A binder for the HTH-type transcriptional regulator GltC of Enterobacterales faces a largely polar site, where small hydroxyl groups and long, positively charged side chains surround a few nonpolar patches. Polar groups give up water when they are buried, so they need suitable partners in return. The structures and binding effects described here all come from computation, and none is measured.

The target sequence is: MKFTLRQLEFFIALAQTKQISKAATRCHISQSSMTVAMRNLEEALNSQLFLRQPKGVQLTPSGERFLLHARKIISDSQHAIEDLQYQPELASGELTIGIAKDAFRLSAAGNYQRGRTALPADDHPLC

The starting minibinder, the first parent sequence, is: MKLTKEQAKKLLKKIESKEYQEARANGDDVGAIYYILKGRAVIEAFDGDSLKEYEASEENSEILKKLIEENPENEFDVTKAFLKKVIEEN

In silico complex, binder last:
């Protein structure tokens, strides 16, 4: 795989905040980690997605196009996880509406929670 | 380009300046932040509108890695400490 879902989430956060410092804070990672992640993503895509400026970043035309793809990939990944975790095997005798979901919890490296109960994992900023 | 002693002095003066600290407090992306690429430390800093990248030697890159381990949450302090070490040891 050329890139990771985590890289896409960092990319979306940077595209939204347009400042490396703010994106890193939102995602609970260091600015250096955000910079490396974006450099690795651009290298994997062989495409410049951001234009760096003293006041912040702007998306390039390729970055604008990739943002649409990144959002869909993240959304489809969440939906796929939810679909497999939904277990309606008792529907003949009951209707299960609230299901526990093990949605991605995207956070700084090494900050993974066990035993989680899924709350709404939607198009909300993943970081 | 290489991170020389003279460039480290210029960068340190820049990032300790009041103007730079105010720009950072406003969230401006003014540079003088490190990253590690393929085992080498790189310092980024803007010169006007041009982003410059200064690659440290292999030896100085190991110094940066150690400083990060000692204070992983404050990259600005790590950058300052690293530049001071480059000045002292070159």

Each candidate is made from the parent sequence, the best design so far, and compared with it. Swap positions always refer to the binder.

Problem: Is a candidate with Y to F at position 35 and F to Y at position 46 a stronger binder than the parent sequence?

Solution: No, it is predicted to be weaker. On the binder's first strand, F35 still lies against target T35, V36 and R39, but loses contact with S32 and, lacking a hydroxyl, the hydrogen bond to R39. On the second strand, Y46 gains a hydrogen bond to the target's Q53 backbone but leaves R52. Either swap could be responsible.

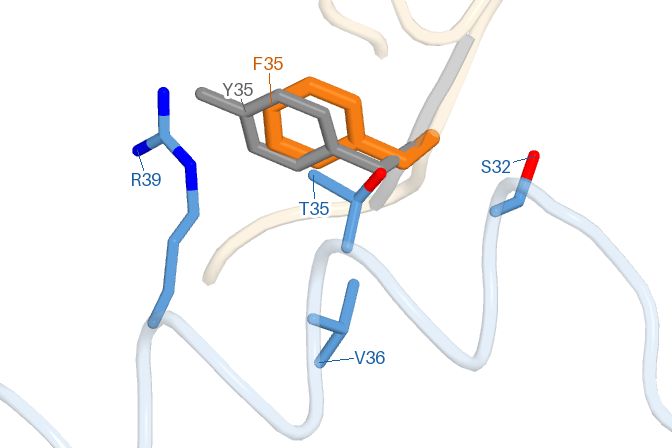
Y to F at position 35 beside target S32, T35, V36 and R39, with the old side chain gray, the new one orange and the target's residues blue. In every panel, a dashed line is a polar contact in that particular model; some don't hold up in repeat predictions, and the text doesn't count them.

Problem: Does E to D at position 75 make the binder hold the target more tightly?

Solution: No; predicted binding is much weaker. From the binder's fourth helix, E75 hydrogen bonds to the target's S30 and S32 and to the backbone of Q31 and S32. The candidate cannot be placed reliably. Aspartate keeps the charge but is one carbon shorter, which suggests that reach matters here.

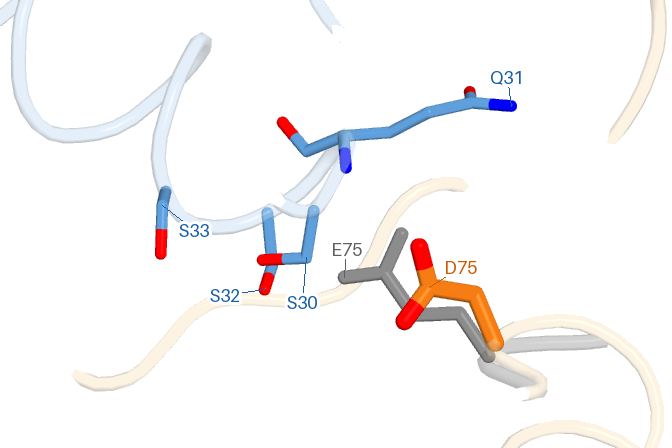
E to D at position 75, overlaid on the earlier pose near target S30 through S33.

Problem: What is the expected effect of D to H at position 49 together with E to D at position 75?

Solution: It is expected to diminish binding. The binder's loop residue D49 only grazes target P54, whereas E75 supplies the hydrogen bonds around target S32. The shortened acid is the likelier cause, given its effect alone, but the uncertain binding geometry leaves the histidine's role unclear.

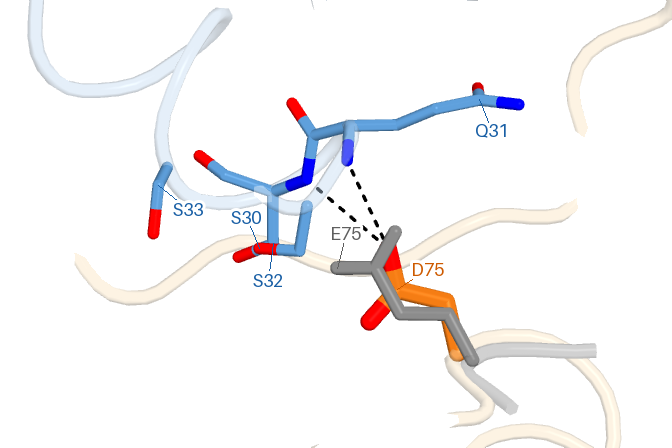
E to D at position 75 near target S30 through S33.

Problem: Do I to L at position 36 and E to S at position 75 make a stronger binder?

Solution: No, a far weaker one is predicted, with no dependable placement. The binder's I36, on the first strand, has only a glancing contact with target V36. Serine at 75 has neither glutamate's charge nor its length and probably cannot reach the same partners, although the swaps are not separated.

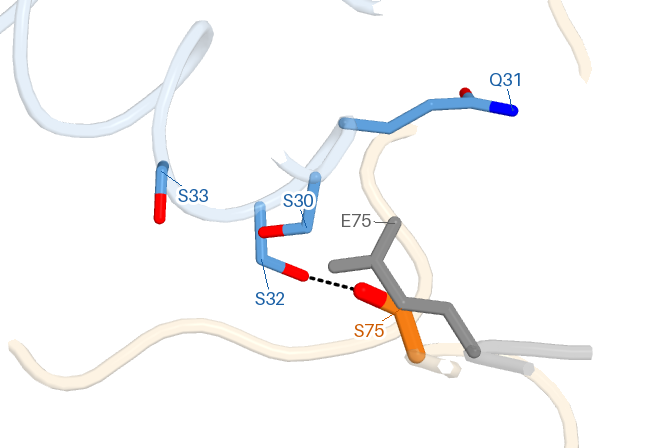
E to S at position 75 near target S30 through S33.

Problem: With D to H at position 28 and L to P at position 51, does the candidate bind more tightly?

Solution: No; modelled binding is weaker. In the parent sequence, loop residue D28 forms a salt bridge with target K55, and L51 on the third strand rests against target R52. Histidine removes the negative charge, and proline may distort the strand. The candidate's position is too uncertain to tell which matters.

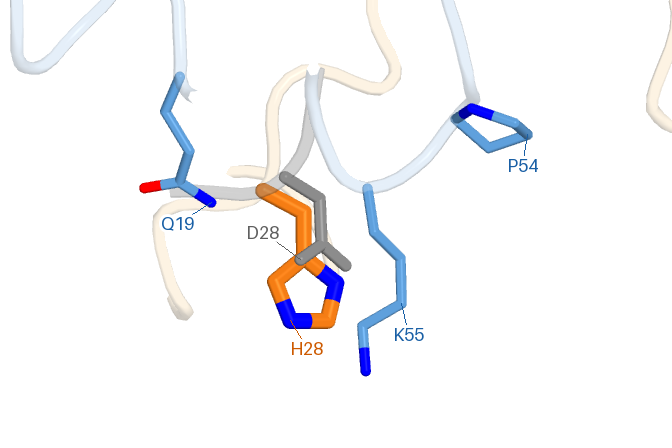
D to H at position 28 near target Q19, P54 and K55.

Problem: How should F to I at position 46 and E to K at position 75 affect binding?

Solution: They are expected to diminish it greatly. The binder loses the ring that covers target R52, Q53 and P54, and puts a positive charge where a carboxylate accepts hydrogen bonds from the target's backbone. Both are plausible causes, and no trustworthy arrangement of the complex emerges.

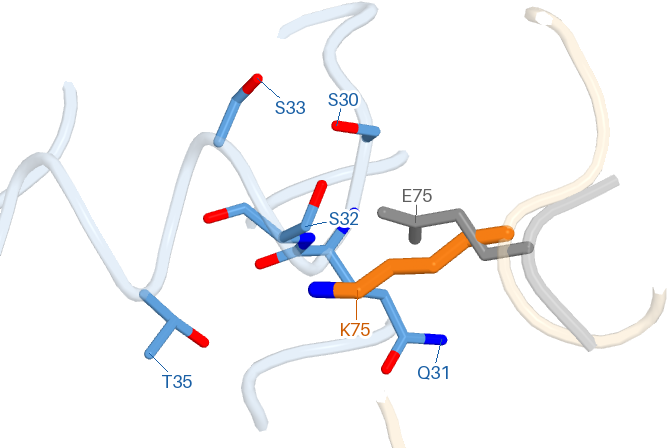
E to K at position 75, overlaid on the earlier pose near target S30 through S33 and T35.

Problem: Is the candidate with D to S at position 29 and F to I at position 46 stronger than the parent sequence?

Solution: No, it is predicted to be much weaker, and its docking is unresolved. The binder's loop residue D29 touches target I20 and makes a backbone hydrogen bond with P54. Serine could in principle keep that bond, while branched isoleucine cannot copy the flat face of F46, but the blame cannot be divided.

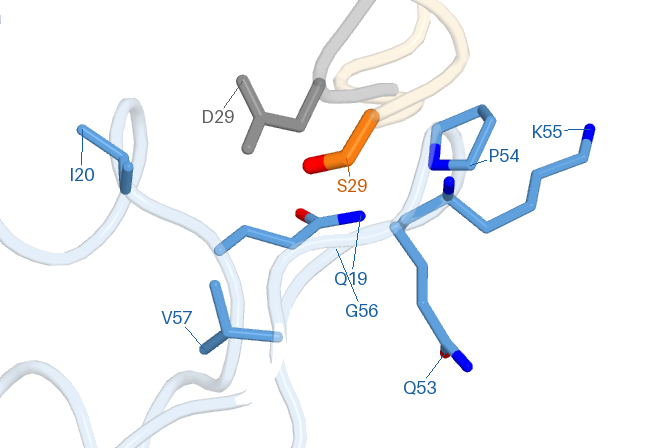
D to S at position 29, overlaid on the earlier pose near target Q19, I20, P54 and K55.

Problem: Does G to D at position 31 tighten binding to the target?

Solution: No, predicted binding is essentially unchanged. Neither residue makes a lasting target contact from this loop position. Nearby, binder G27 and D29 lose their backbone hydrogen bonds to target Q19 and P54, and D28 fits less closely against K55, at no evident net cost.

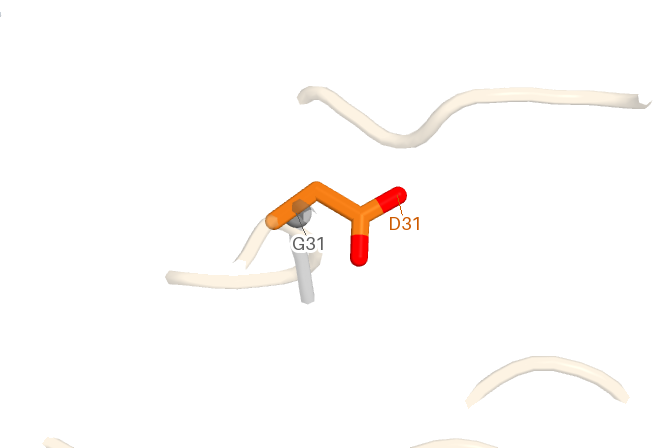
G to D at position 31, with no target residue close enough to be drawn.

Problem: What effect is expected from F to A at position 46?

Solution: Binding is expected to fall sharply, and the candidate has no reliable placement. This lone swap trims the ring to a methyl group. The broad contact with target R52, Q53 and P54 therefore seems important, though the ring may also support the binder's own fold.

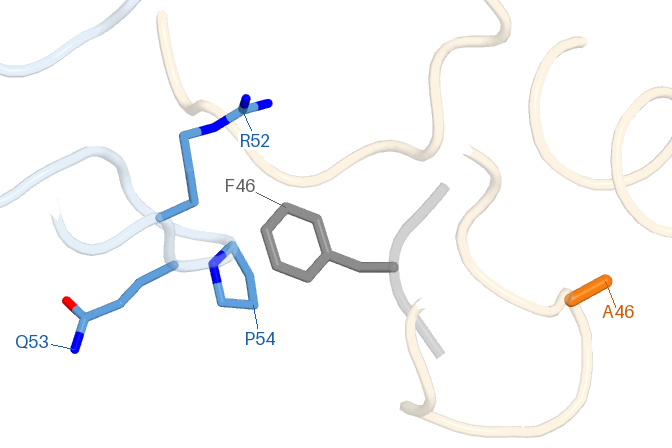
F to A at position 46, overlaid on the earlier pose near target R52, Q53 and P54.

Problem: Do E to A at position 53 and E to V at position 75 give a stronger binder?

Solution: No, it is computed to be far weaker. E53, on the binder's third strand, pairs with target R39, and E75 bonds to the target around S32. Nonpolar side chains can replace neither interaction. The resulting complex is uncertain, and the cost of losing E53 alone remains unknown.

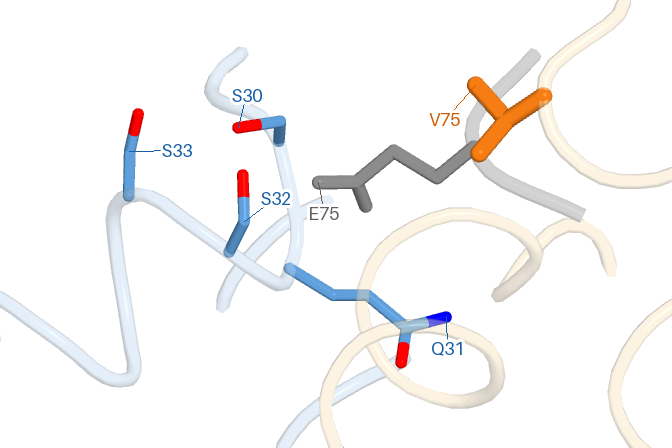
E to V at position 75, overlaid on the earlier pose near target S30 through S33.

Problem: With Y to P at position 34 and L to W at position 37, does the candidate bind more tightly?

Solution: Yes, it is predicted to bind more tightly. Both swaps lie on the first strand. P34 only brushes target S32, which the tyrosine leans against. L37 has no persistent target contact, but W37 spreads across V36, R39 and N40 of the target's helix. That added surface is a plausible source of the gain, though proline may contribute. Both swaps enter the parent sequence.

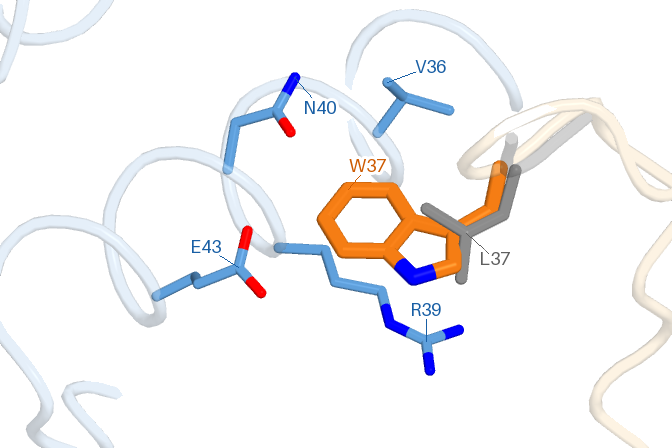
L to W at position 37 beside target V36, R39, N40 and E43.

Problem: What is the expected effect of V to I at position 30 with Y to F at position 35?

Solution: They are expected to enhance binding. In the binder's loop, I30 meets target P54 as lightly as valine does. F35 trades the hydrogen bond to target R39 for close contact with it, while keeping S32, T35 and V36. The candidate improves even though binder D28 loses its salt bridge to K55 and D29 its backbone bond to P54. Y to F is also part of an earlier, losing pair, so its company seems to matter. Both swaps are carried forward.

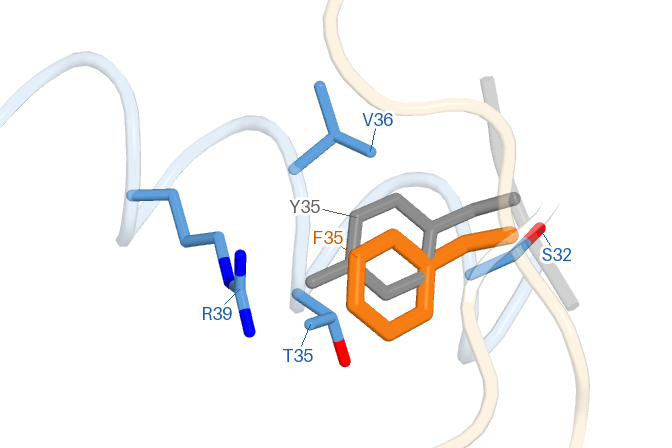
Y to F at position 35 beside target S32, T35, V36 and R39.

Problem: Is a candidate with D to H at position 29 and W to F at position 37 a stronger binder?

Solution: No, it is predicted to be much weaker. Binder D29 now nestles against target Q19, I20 and G56 and hydrogen bonds to the backbone of I20 and S21. Histidine makes only faint contacts and loses those bonds. The smaller F37 keeps target R39 but gives up V36 and N40, so two separate patches deteriorate.

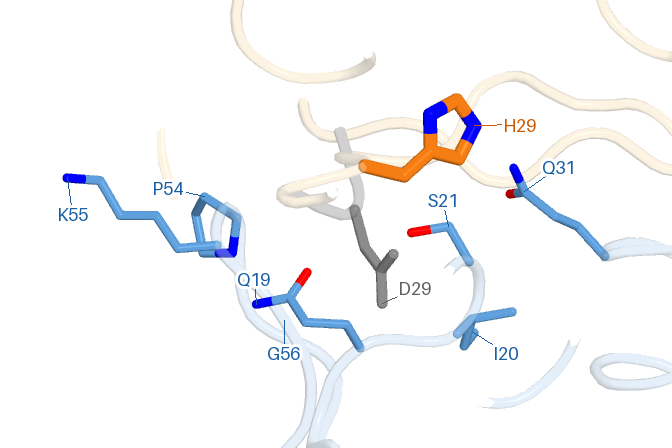
D to H at position 29 near target Q19, I20, S21 and P54.

Problem: Do F to Y at position 46 and E to Q at position 75 tighten the hold on the target?

Solution: No; modelled binding is far weaker. Y46 again exchanges contact with target R52 for a hydrogen bond to the Q53 backbone. Q75 retains the bonds to the target's Q31 and S32 backbone but loses the one to the S32 side chain, and binder D29 shifts from I20 toward R52. Glutamine preserves length, so charge may matter too, although the tyrosine clouds that inference.

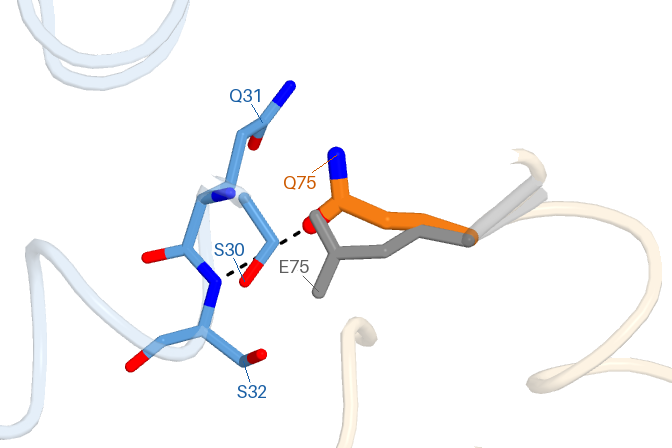
E to Q at position 75 beside target S30, Q31 and S32.

Problem: What should W to F at position 37 do to binding by itself?

Solution: It is expected to diminish binding. F37 reaches target R39 but not V36 or N40. New contacts elsewhere, including a salt bridge from binder D29 to target R52, do not compensate. This isolated swap supports the value of tryptophan's larger ring system, and suggests that the histidine at 29 adds to the steeper loss when the two are combined.

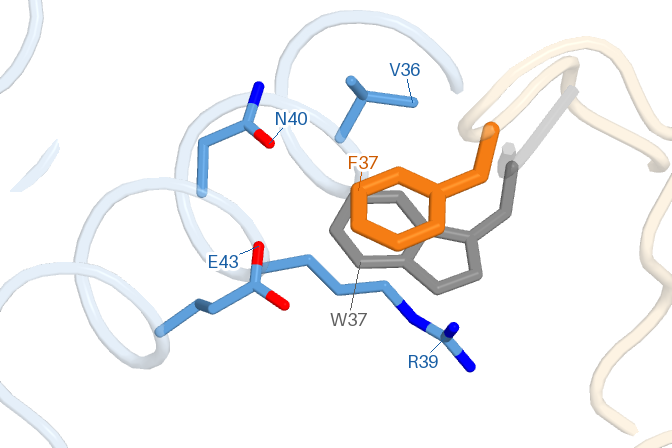
W to F at position 37 beside target V36, R39, N40 and E43.

Problem: Do K to H at position 38 and E to N at position 44 produce a stronger binder?

Solution: No, a weaker one is predicted. The binder's loop residue K38 forms a salt bridge with target E43, and E44 on the second strand pairs with both R39 and R52. H38 and N44 offer only hydrogen bonds, to E43 and R52 respectively. Losing complementary charges probably costs binding, though neither swap is tested alone.

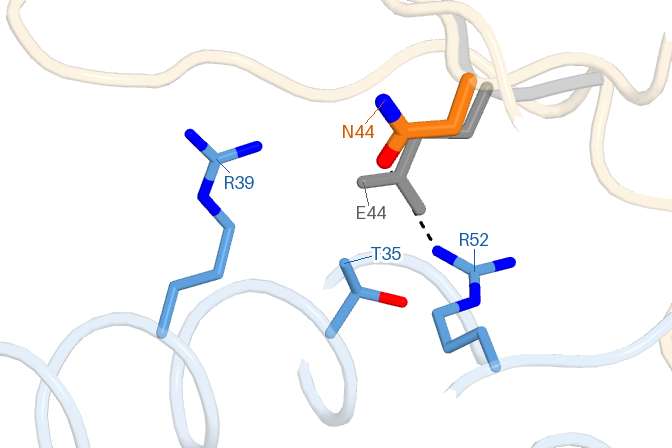
E to N at position 44 near target T35, R39 and R52.

Problem: With Y to F at position 20 and F to Y at position 35, does the candidate bind more tightly?

Solution: No; computed binding is weaker. Position 20, in the binder's second helix, makes no sustained target contact with either residue. Y35 recovers its hydrogen bond to target R39 but loses the ring's close fit there, and binder D29 leaves target I20. Phenylalanine seems to suit position 35 in this background, although an indirect effect from position 20 is possible.

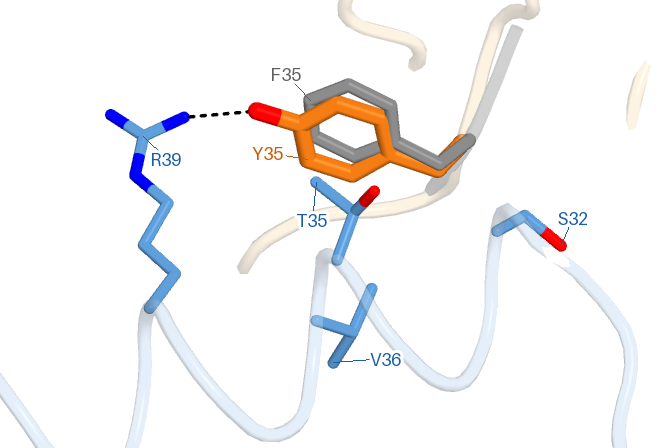
F to Y at position 35 beside target S32, T35, V36 and R39.

Problem: What is the expected effect of G to D at position 31 in the present parent sequence?

Solution: It is expected to enhance binding. Where glycine has no stable contact, binder D31 lies against target Q31, hydrogen bonds to it, and makes a backbone hydrogen bond to R52. Binder D28 regains its salt bridge with K55 and D29 gains backbone bonds to R52 and P54, while a few contacts fade, including that of F35 with S32. The same swap is neutral in the starting design, so the intervening swaps probably position the loop to use it. It is kept.

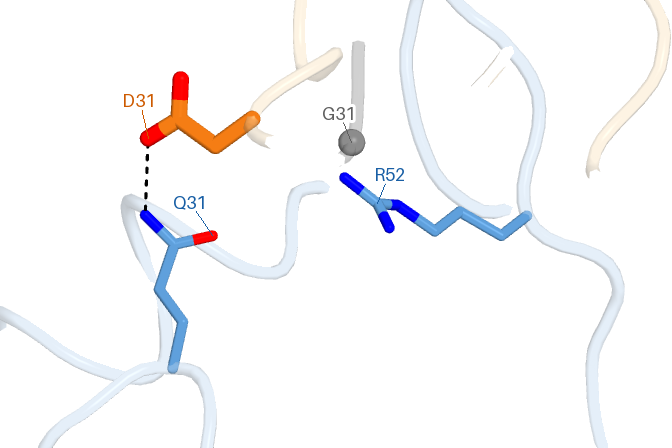
G to D at position 31 beside target Q31 and R52.

This last candidate is the best overall, with a confidently modelled interface and much stronger predicted binding than the start. It carries V to I at position 30, G to D at position 31, Y to P at position 34, Y to F at position 35 and L to W at position 37.

Its sequence is: MKLTKEQAKKLLKKIESKEYQEARANGDDIDAIPFIWKGRAVIEAFDGDSLKEYEASEENSEILKKLIEENPENEFDVTKAFLKKVIEEN

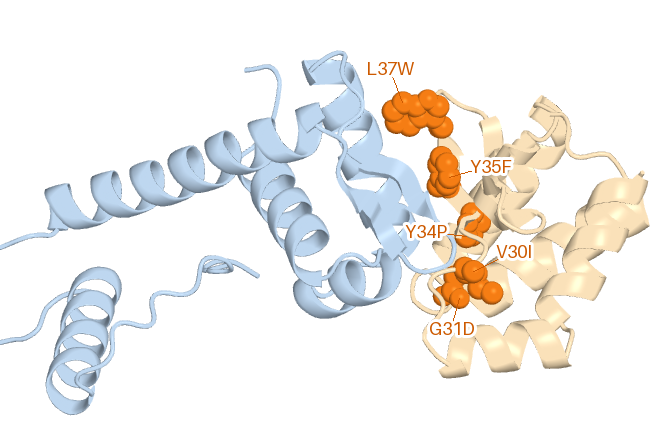
The final complex, with the target pale blue, the binder pale orange and the side chains that differ from the start as orange spheres.

For this target, the predictions favor well-placed acids surrounding aromatic contacts. Binder position 75 calls for glutamate, apparently for its reach and perhaps its charge, to meet target S30, Q31 and S32. Position 46 favors phenylalanine over target R52, Q53 and P54. Along the target's helix, tryptophan at 37 covers V36, R39 and N40, and phenylalanine at 35 fits T35, V36 and R39 when accompanied by I30, P34 and W37.

In the binder's loop, the models favor aspartates: D28 for target K55, D29 for the I20 and S21 backbone, and D31 for Q31 once the neighboring swaps are present. They also support keeping binder E44 and E53 opposite the target's arginines and K38 opposite E43, though that evidence comes from paired swaps. The changes to avoid are shortening or neutralizing E75, shrinking the rings at 37 and 46, and giving up salt bridges or close ring contacts merely to obtain a hydrogen bond.